Designing a minibinder against a bacterial DUF4258 protein

Our target is a bacterial DUF4258 domain-containing protein, with this sequence: MTTTRYFDEQVLRKRPYLTIDLCLGVIAKPVRTEIRDDGRVRHLGTVTLPNEDRPRILRVVTLEDRTTIHNAFVDRTFREDAP

We start from this minibinder: SEKELEKLVKKLAKKVAKLFKKLVKDYMKAGGSKKAAKRVRRKLLSVIKKIERKYGKKVRRKVMRALEQQGINVYELEESADSAQIIQEYINLQ

This is the structural model for those sequences.
Amino acid sequence: MTTTRYFDEQVLRKRPYLTIDLCLGVIAKPVRTEIRDDGRVRHLGTVTLPNEDRPRILRVVTLEDRTTIHNAFVDRTFREDAP
Amino acid sequence: SEKELEKLVKKLAKKVAKLFKKLVKDYMKAGGSKKAAKRVRRKLLSVIKKIERKYGKKVRRKVMRALEQQGINVYELEESADSAQIIQEYINLQ
Repeated sequence: MTTTRYFDEQVLRKRPYLTIDLCLGVIAKPVRTEIRDDGRVRHLGTVTLPNEDRPRILRVVTLEDRTTIHNAFVDRTFREDAP
Repeated sequence: SEKELEKLVKKLAKKVAKLFKKLVKDYMKAGGSKKAAKRVRRKLLSVIKKIERKYGKKVRRKVMRALEQQGINVYELEESADSAQIIQEYINLQ
């Protein structure tokens, strides 16, 4: 399991709700995967954040290898319940 | 050349970072409202679009990567519906 320096030094620091296990869960079973215009890969998955009852969509961004975690944040624009 | 490209990207990233920091100060003076956050997003994305139009997608991507290294993540601001949260996270790290 690998993460970038950016993830370790900035992303985890600014987003206390994140854990590596949460991100790994999304990468393992995403509801959507997208290749970004710079080659990095978006993995979108449903999570329940600490202290929340409703599910959220977490966007996990990996490098091109689809395994090295670079960024993650909650994505309000995606709605999983669409038919 | 590759060296000329790197100098251009560094110059553009520096200018955009300066603009973003000014926009964040304006956001704080406006009380951190949702309206002020949307203005920061709109103005930053507009400048990124201008860079793409003038210099192409490769320069835009490299500028965005350079900004990311400075803690300014344009993808987050573009992709999140909660611009205020993204801006506040930036402020908290400063």

The structures and outcomes here all come from computed predictions rather than measurements.

We begin with the binder's Glu68 to Gln, and the predicted verdict is a large loss. In the starting design, our first template, Glu68 sits on helix 3, rests against the target's Tyr6 and His70, hydrogen bonds to that histidine and forms a salt bridge with Arg40. Glutamine keeps the shape but drops the charge, which suggests that the charge matters, though the variant has no reliable pose to inspect.

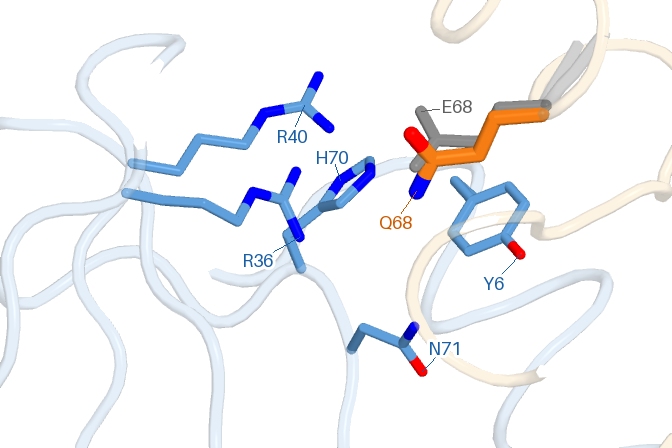
Glu68 to Gln on the template's pose, with the old side chain gray, the new one orange, and target residues, including Tyr6, Arg40 and His70, blue. Only one of the repeated predictions is pictured each time, with dashes for its possible hydrogen bonds; some don't hold up in repeat predictions, and the text doesn't count them.

Glu89 to Lys, placed in the template, shifts predicted binding sharply for the worse. This helix 5 glutamate lies against the target's Lys14 and pairs with its Arg15. Lysine would bring a positive charge up to two others, and repulsion may be why no convincing complex emerges.

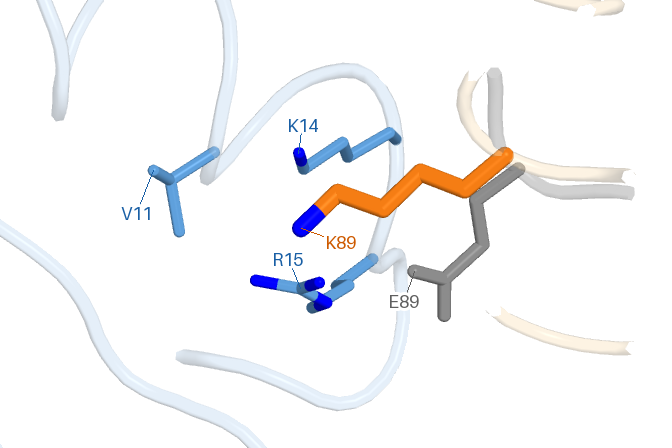
Glu89 to Lys on the template's pose, near the target's Lys14 and Arg15.

The computed binding call for Asn73 to Leu is a large loss. From the loop after helix 3, the binder's asparagine hydrogen bonds to the target's Tyr6. A leucine side chain cannot make that bond, and the pose becomes uncertain, so this spot may need a polar group.

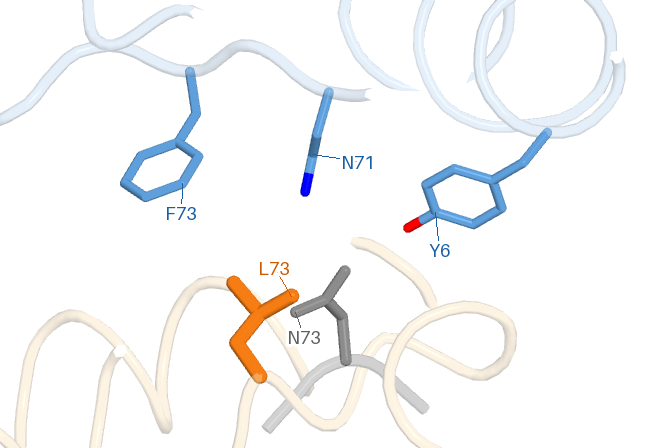
Asn73 to Leu, with the target's Tyr6, Asn71 and Phe73.

Next is Glu68 to Asp, and the predicted verdict is a heavy loss, with no dependable pose. Aspartate keeps the charge but is one carbon shorter. Taken with the glutamine result, this suggests that the binder needs both charge and reach to engage the target's Arg40 and His70.

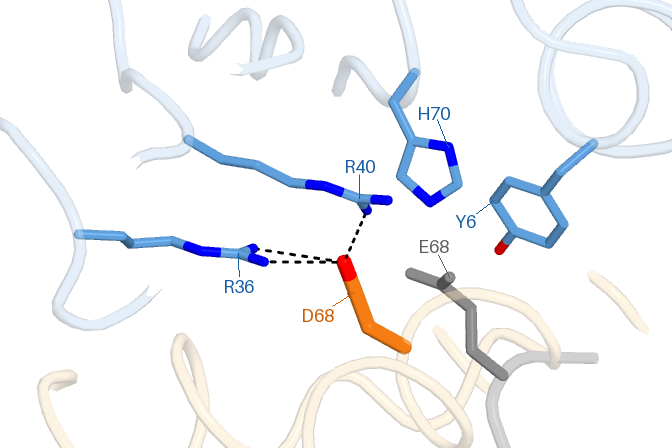
Glu68 to Asp, with the target's Tyr6, Arg40 and His70.

Putting Glu79 to Ser into the template moves predicted binding far in the wrong direction. On helix 4, the glutamate forms salt bridges with the target's Arg42 and Arg59 and leans on its Phe73. Serine offers those arginines only hydrogen bonds, probably a poor substitute for a charge. The binder also shifts, and its Glu68 loses the target's Tyr6 and His70.

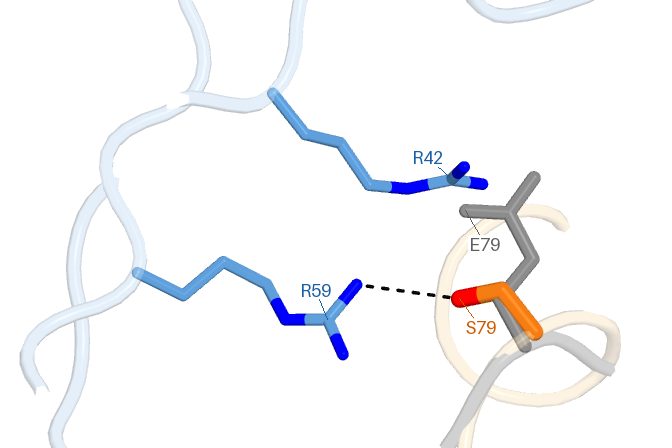
Glu79 to Ser near the target's Arg42 and Arg59, with the old binder laid onto the new pose.

For Leu93 to Phe, the computed binding call is a gain. Both side chains reach from helix 5 to the target's Gln10, Arg13 and Lys14, and the broader ring may cover their carbon stems better. Elsewhere, the backbone of the binder's Ala81 gains a hydrogen bond to the target's Asp75, while the binder's Glu76 loses its salt bridge to Lys14. Phe93 joins the template.

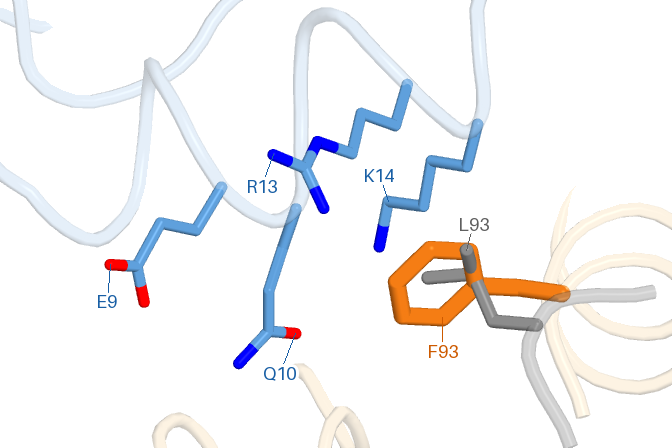
Leu93 to Phe, with the target's Gln10, Arg13 and Lys14.

Now take Arg60 to Lys, Glu79 to Leu and Glu89 to Lys together. The predicted verdict is a large loss, and the binder cannot be placed reliably. The original residues form salt bridges with the target's Asp37, Arg42 and Arg15, respectively. Glu89 to Lys is already damaging alone and could be enough, but we cannot divide the blame here.

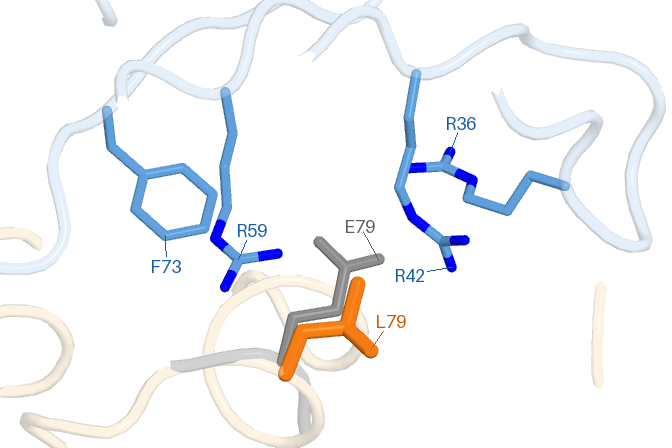
Glu79 to Leu on the template's pose, near the target's Arg42, Arg59 and Phe73.

Arg61 to Lys, Glu76 to Asp and Glu89 to Ala, placed in the template, shift predicted binding very unfavorably. The binder's Arg61 touches the target's Asp38, both glutamates pair with the target's Arg15, and Glu76 also reaches its Asn71 and Phe73. Shortening one acid and removing the other may leave Arg15 without a partner, although the pose is too uncertain to confirm it.

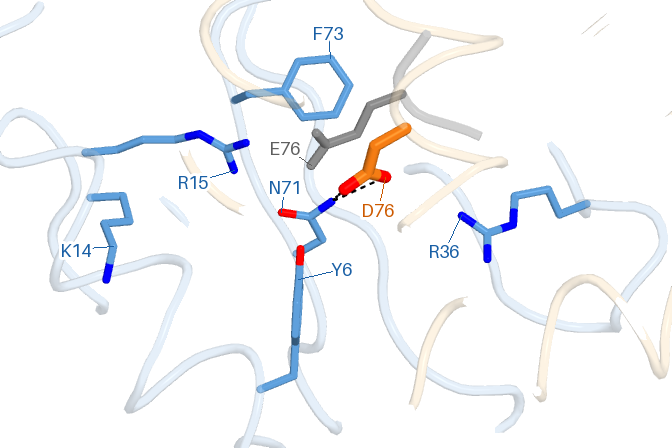
Glu76 to Asp, with the target's Lys14, Arg15, Asn71 and Phe73.

The computed call for Arg61 to Phe, Glu68 to Val and Gly71 to Val is a large loss, with no trustworthy pose. Valine cannot reproduce Glu68's bonds to the target's Arg40 and His70. Changes in bulk may also matter at binder position 61, beside the target's Asp38, or at the loop glycine, which only grazes the target's Gln10 and Lys14.

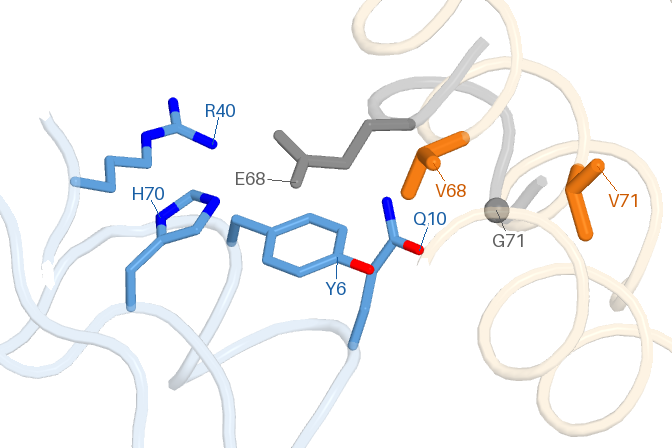
Glu68 to Val and Gly71 to Val on the template's pose, near the target's Tyr6, Gln10, Arg40 and His70.

We turn to Tyr75 to Ser, where the predicted verdict is neutral. The helix 4 tyrosine lies on the target's Arg36 and hydrogen bonds to its Asp37, whereas serine just brushes Arg36. Either those contacts contribute little, or a restored salt bridge from the binder's Glu76 to the target's Lys14 compensates. The template keeps tyrosine.

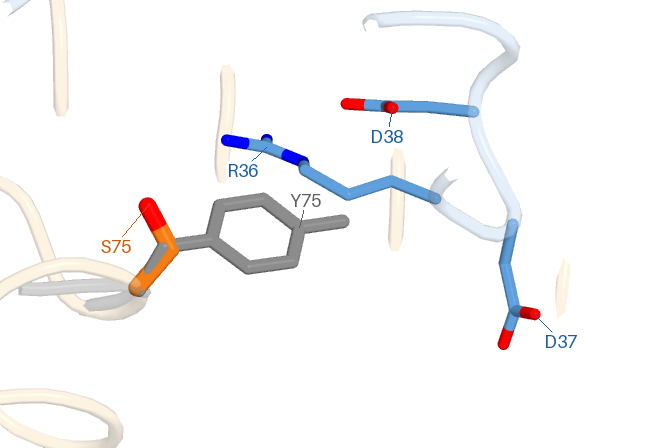
Tyr75 to Ser, with the target's Arg36, Asp37 and Asp38.

Ala81 to Ile, introduced into the template, greatly weakens predicted binding. This loop residue trades a backbone hydrogen bond to the target's Asp75 for contact with its Arg59, and the binder's Asn73 lets go of the target's Tyr6. A bulky, branched side chain may disturb how the loop sits.

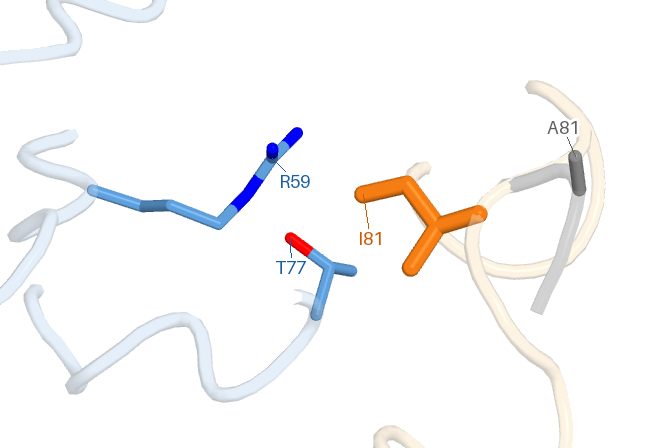
Ala81 to Ile near the target's Arg59 and Thr77, with the old binder laid onto the new pose.

For Arg60 to Asn, Gln69 to Tyr and Glu89 to Asp, the computed binding call is a steep loss. Salt bridges to the target's Asp37 and Arg15 disappear, along with a backbone hydrogen bond to its Gln10, and none of the new residues holds a lasting contact. Aspartate may be too short at position 89, but this variant does not isolate it.

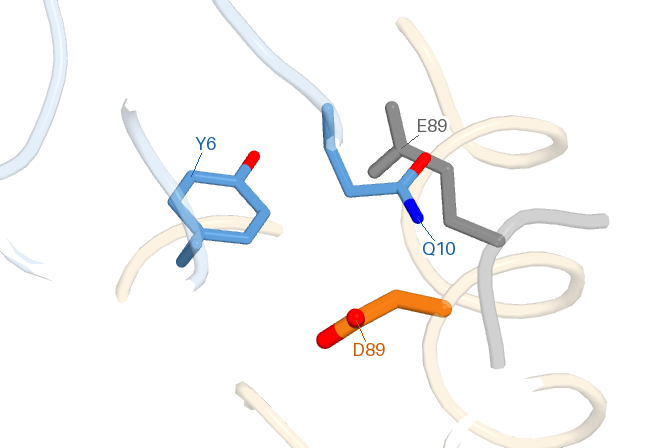
Glu89 to Asp with the target's Tyr6 and Gln10, the old binder laid onto the new pose.

Here is Arg60 to Lys by itself, and the predicted verdict is neutral. Lysine preserves the salt bridge from helix 3 to the target's Asp37, so either positive residue seems to serve. That points to the two glutamate mutations as the trouble in the earlier variant containing Lys60. The template retains arginine.

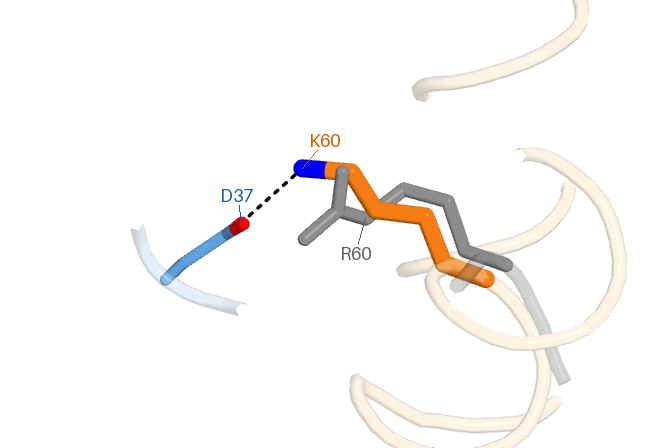
Arg60 to Lys, with the target's Asp37.

Asp82 to Glu, placed in the template, leaves predicted binding about where it was. The loop aspartate hardly reaches the target's Asp75 and Arg76, while the longer glutamate finds a salt bridge with the target's Arg56. The contacts do not explain why this brings no benefit, and the mutation is not kept.

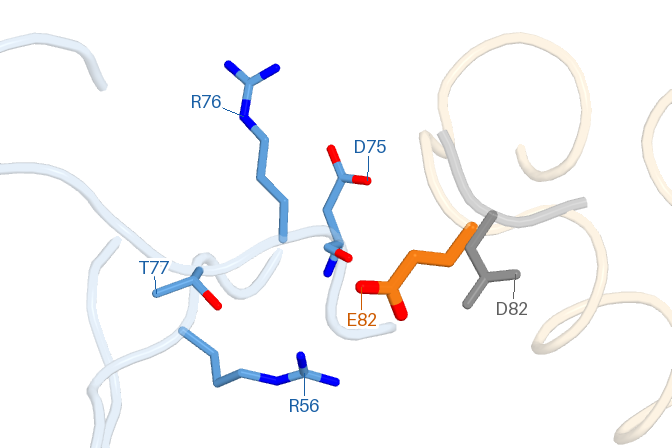
Asp82 to Glu, with the target's Arg56, Asp75 and Arg76.

The computed binding call for Asn73 to Asp is a gain. This loop residue switches its hydrogen bond from the target's Tyr6 to its Asn71, and the binder's Gln69 loses a backbone bond to the target's Gln10. Unlike leucine, aspartate remains polar, and its negative charge plausibly suits a surface so rich in arginine. Asp73 enters the template.

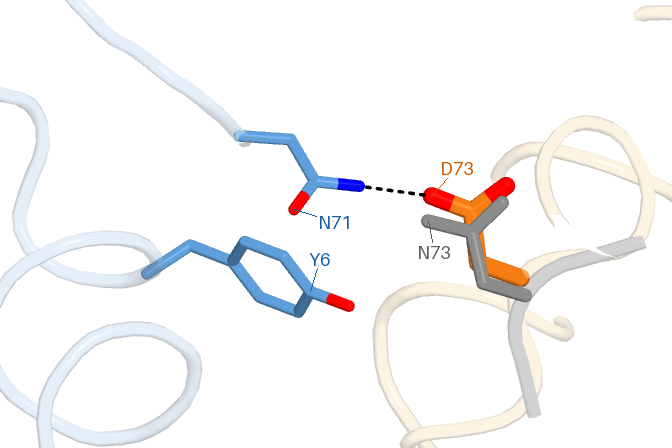
Asn73 to Asp, with the target's Tyr6 and Asn71.

Now consider Arg61 to Ile, Ala81 to Gly and Gln85 to Glu. The predicted verdict is a gain. Isoleucine still touches the target's Asp38, and glycine, like alanine in this template, only skims the surface. On helix 5, Glu85 replaces glancing contacts with a salt bridge to the target's Arg76, while on helix 4, Glu79 regains its bridge to the target's Arg59. Better charge matching is a likely reason, though no single mutation can take the credit. All three go forward.

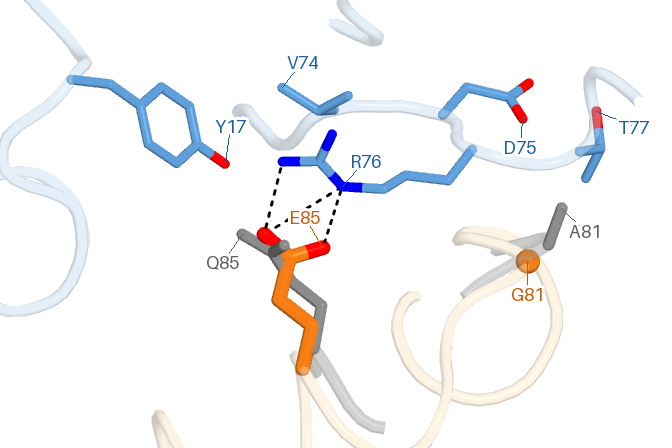
Gln85 to Glu and Ala81 to Gly, with the target's Tyr17, Asp75, Arg76 and Thr77.

Arg60 to Met, Glu68 to Gln and Glu89 to Leu, added to this template, send predicted binding sharply down. Their salt bridges to the target's Asp37, Arg40 and Arg15 are gone, and the binder docks differently. Met60 has no stable partner, Gln68 bonds to the target's Asp38, and Leu89 meets the target's Tyr6. Together, the lost charge pairs probably help set the binder's orientation.

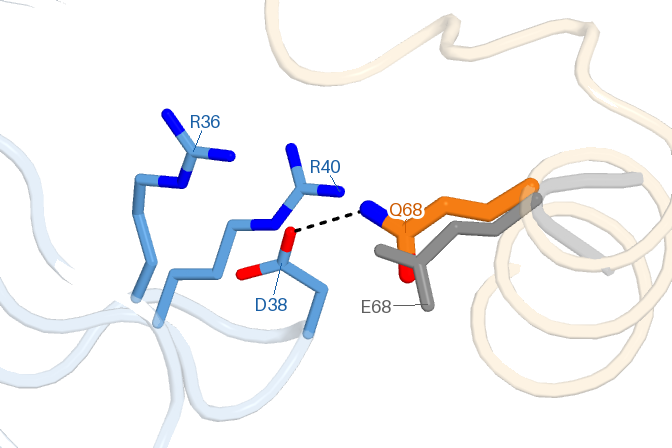
Glu68 to Gln near the target's Arg36, Asp38 and Arg40, with the old binder laid onto the new pose.

The computed call for Tyr75 to Asn, Glu79 to Gln and Ser80 to Met is a loss. All three helix 4 positions still touch the target, but Asn75 lacks the hydrogen bond to the target's Asp37, and Met80 lacks the backbone pairing with its Arg76. Gln79 hydrogen bonds to the target's Arg59 but forms no salt bridges. That missing charge is a suspect, given the earlier serine at 79, though the effects are not separated.

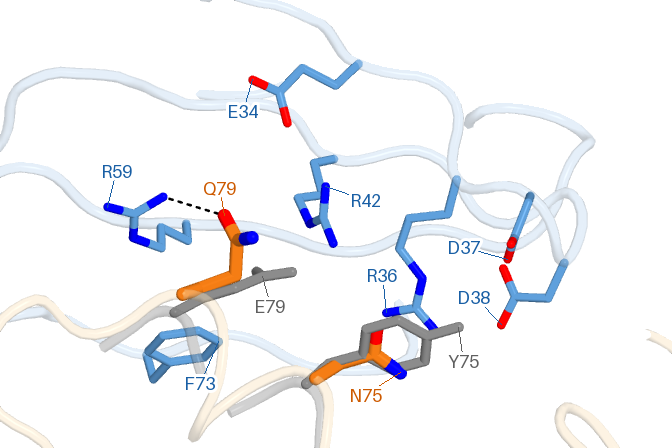
Glu79 to Gln and Tyr75 to Asn, with the target's Arg36, Asp37, Arg42, Arg59 and Phe73.

We come to Phe93 to Glu, and the predicted verdict is neutral. Glutamate gives up the ring's contact with the target's Gln10, stays against its Lys14 and forms a salt bridge with its Arg13. Charge pairing appears to make up for the lost packing. The template keeps phenylalanine.

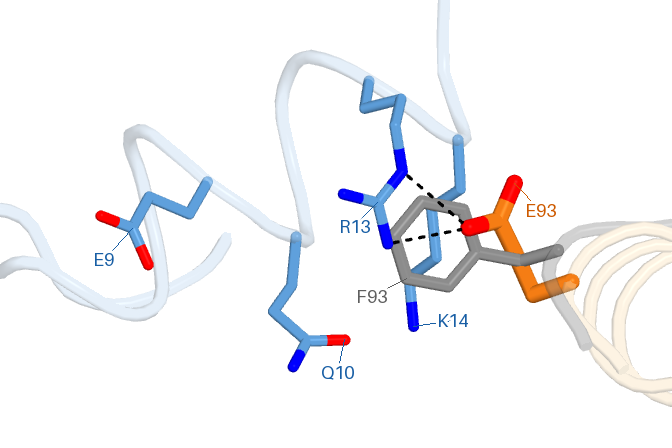
Phe93 to Glu, with the target's Gln10, Arg13 and Lys14.

The best design therefore carries Arg61 to Ile, Asn73 to Asp, Ala81 to Gly, Gln85 to Glu and Leu93 to Phe. It is predicted to bind far better than the starting design, and its interface is modelled with confidence.

Here is its sequence: SEKELEKLVKKLAKKVAKLFKKLVKDYMKAGGSKKAAKRVRRKLLSVIKKIERKYGKKVRIKVMRALEQQGIDVYELEESGDSAEIIQEYINFQ

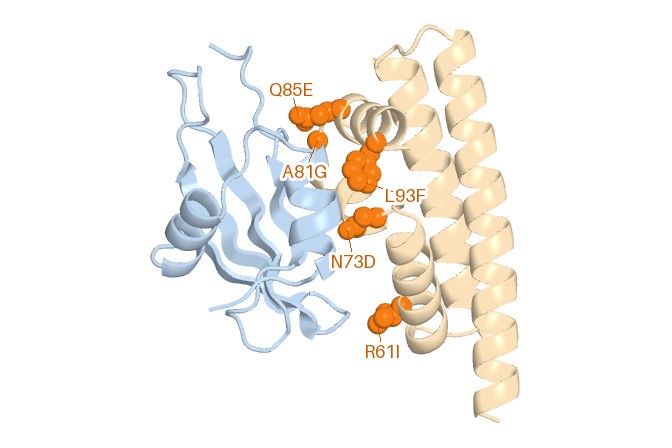
The whole final complex, with the target pale blue, the binder pale orange and the side chains that differ from the start as orange spheres.

So what does this target want? The predictions favor a binder that presents acids to a largely positive surface. The clearest anchors are the binder's Glu68, facing the target's Arg40 and His70, Glu79, facing the target's Arg42 and Arg59, and Glu89, facing the target's Arg15. At 68, neither glutamine nor aspartate substitutes. The binder's Glu76 and Glu85 extend this network, although neither is tested alone.

Around those anchors, the predictions favor aspartate at binder position 73, a small residue at 81, and either phenylalanine or glutamate at 93. Position 60 accepts arginine or lysine opposite the target's Asp37, and position 75 tolerates serine. The things to avoid are neutralizing, shortening or reversing the anchoring acids, putting leucine at 73, and crowding the loop at 81.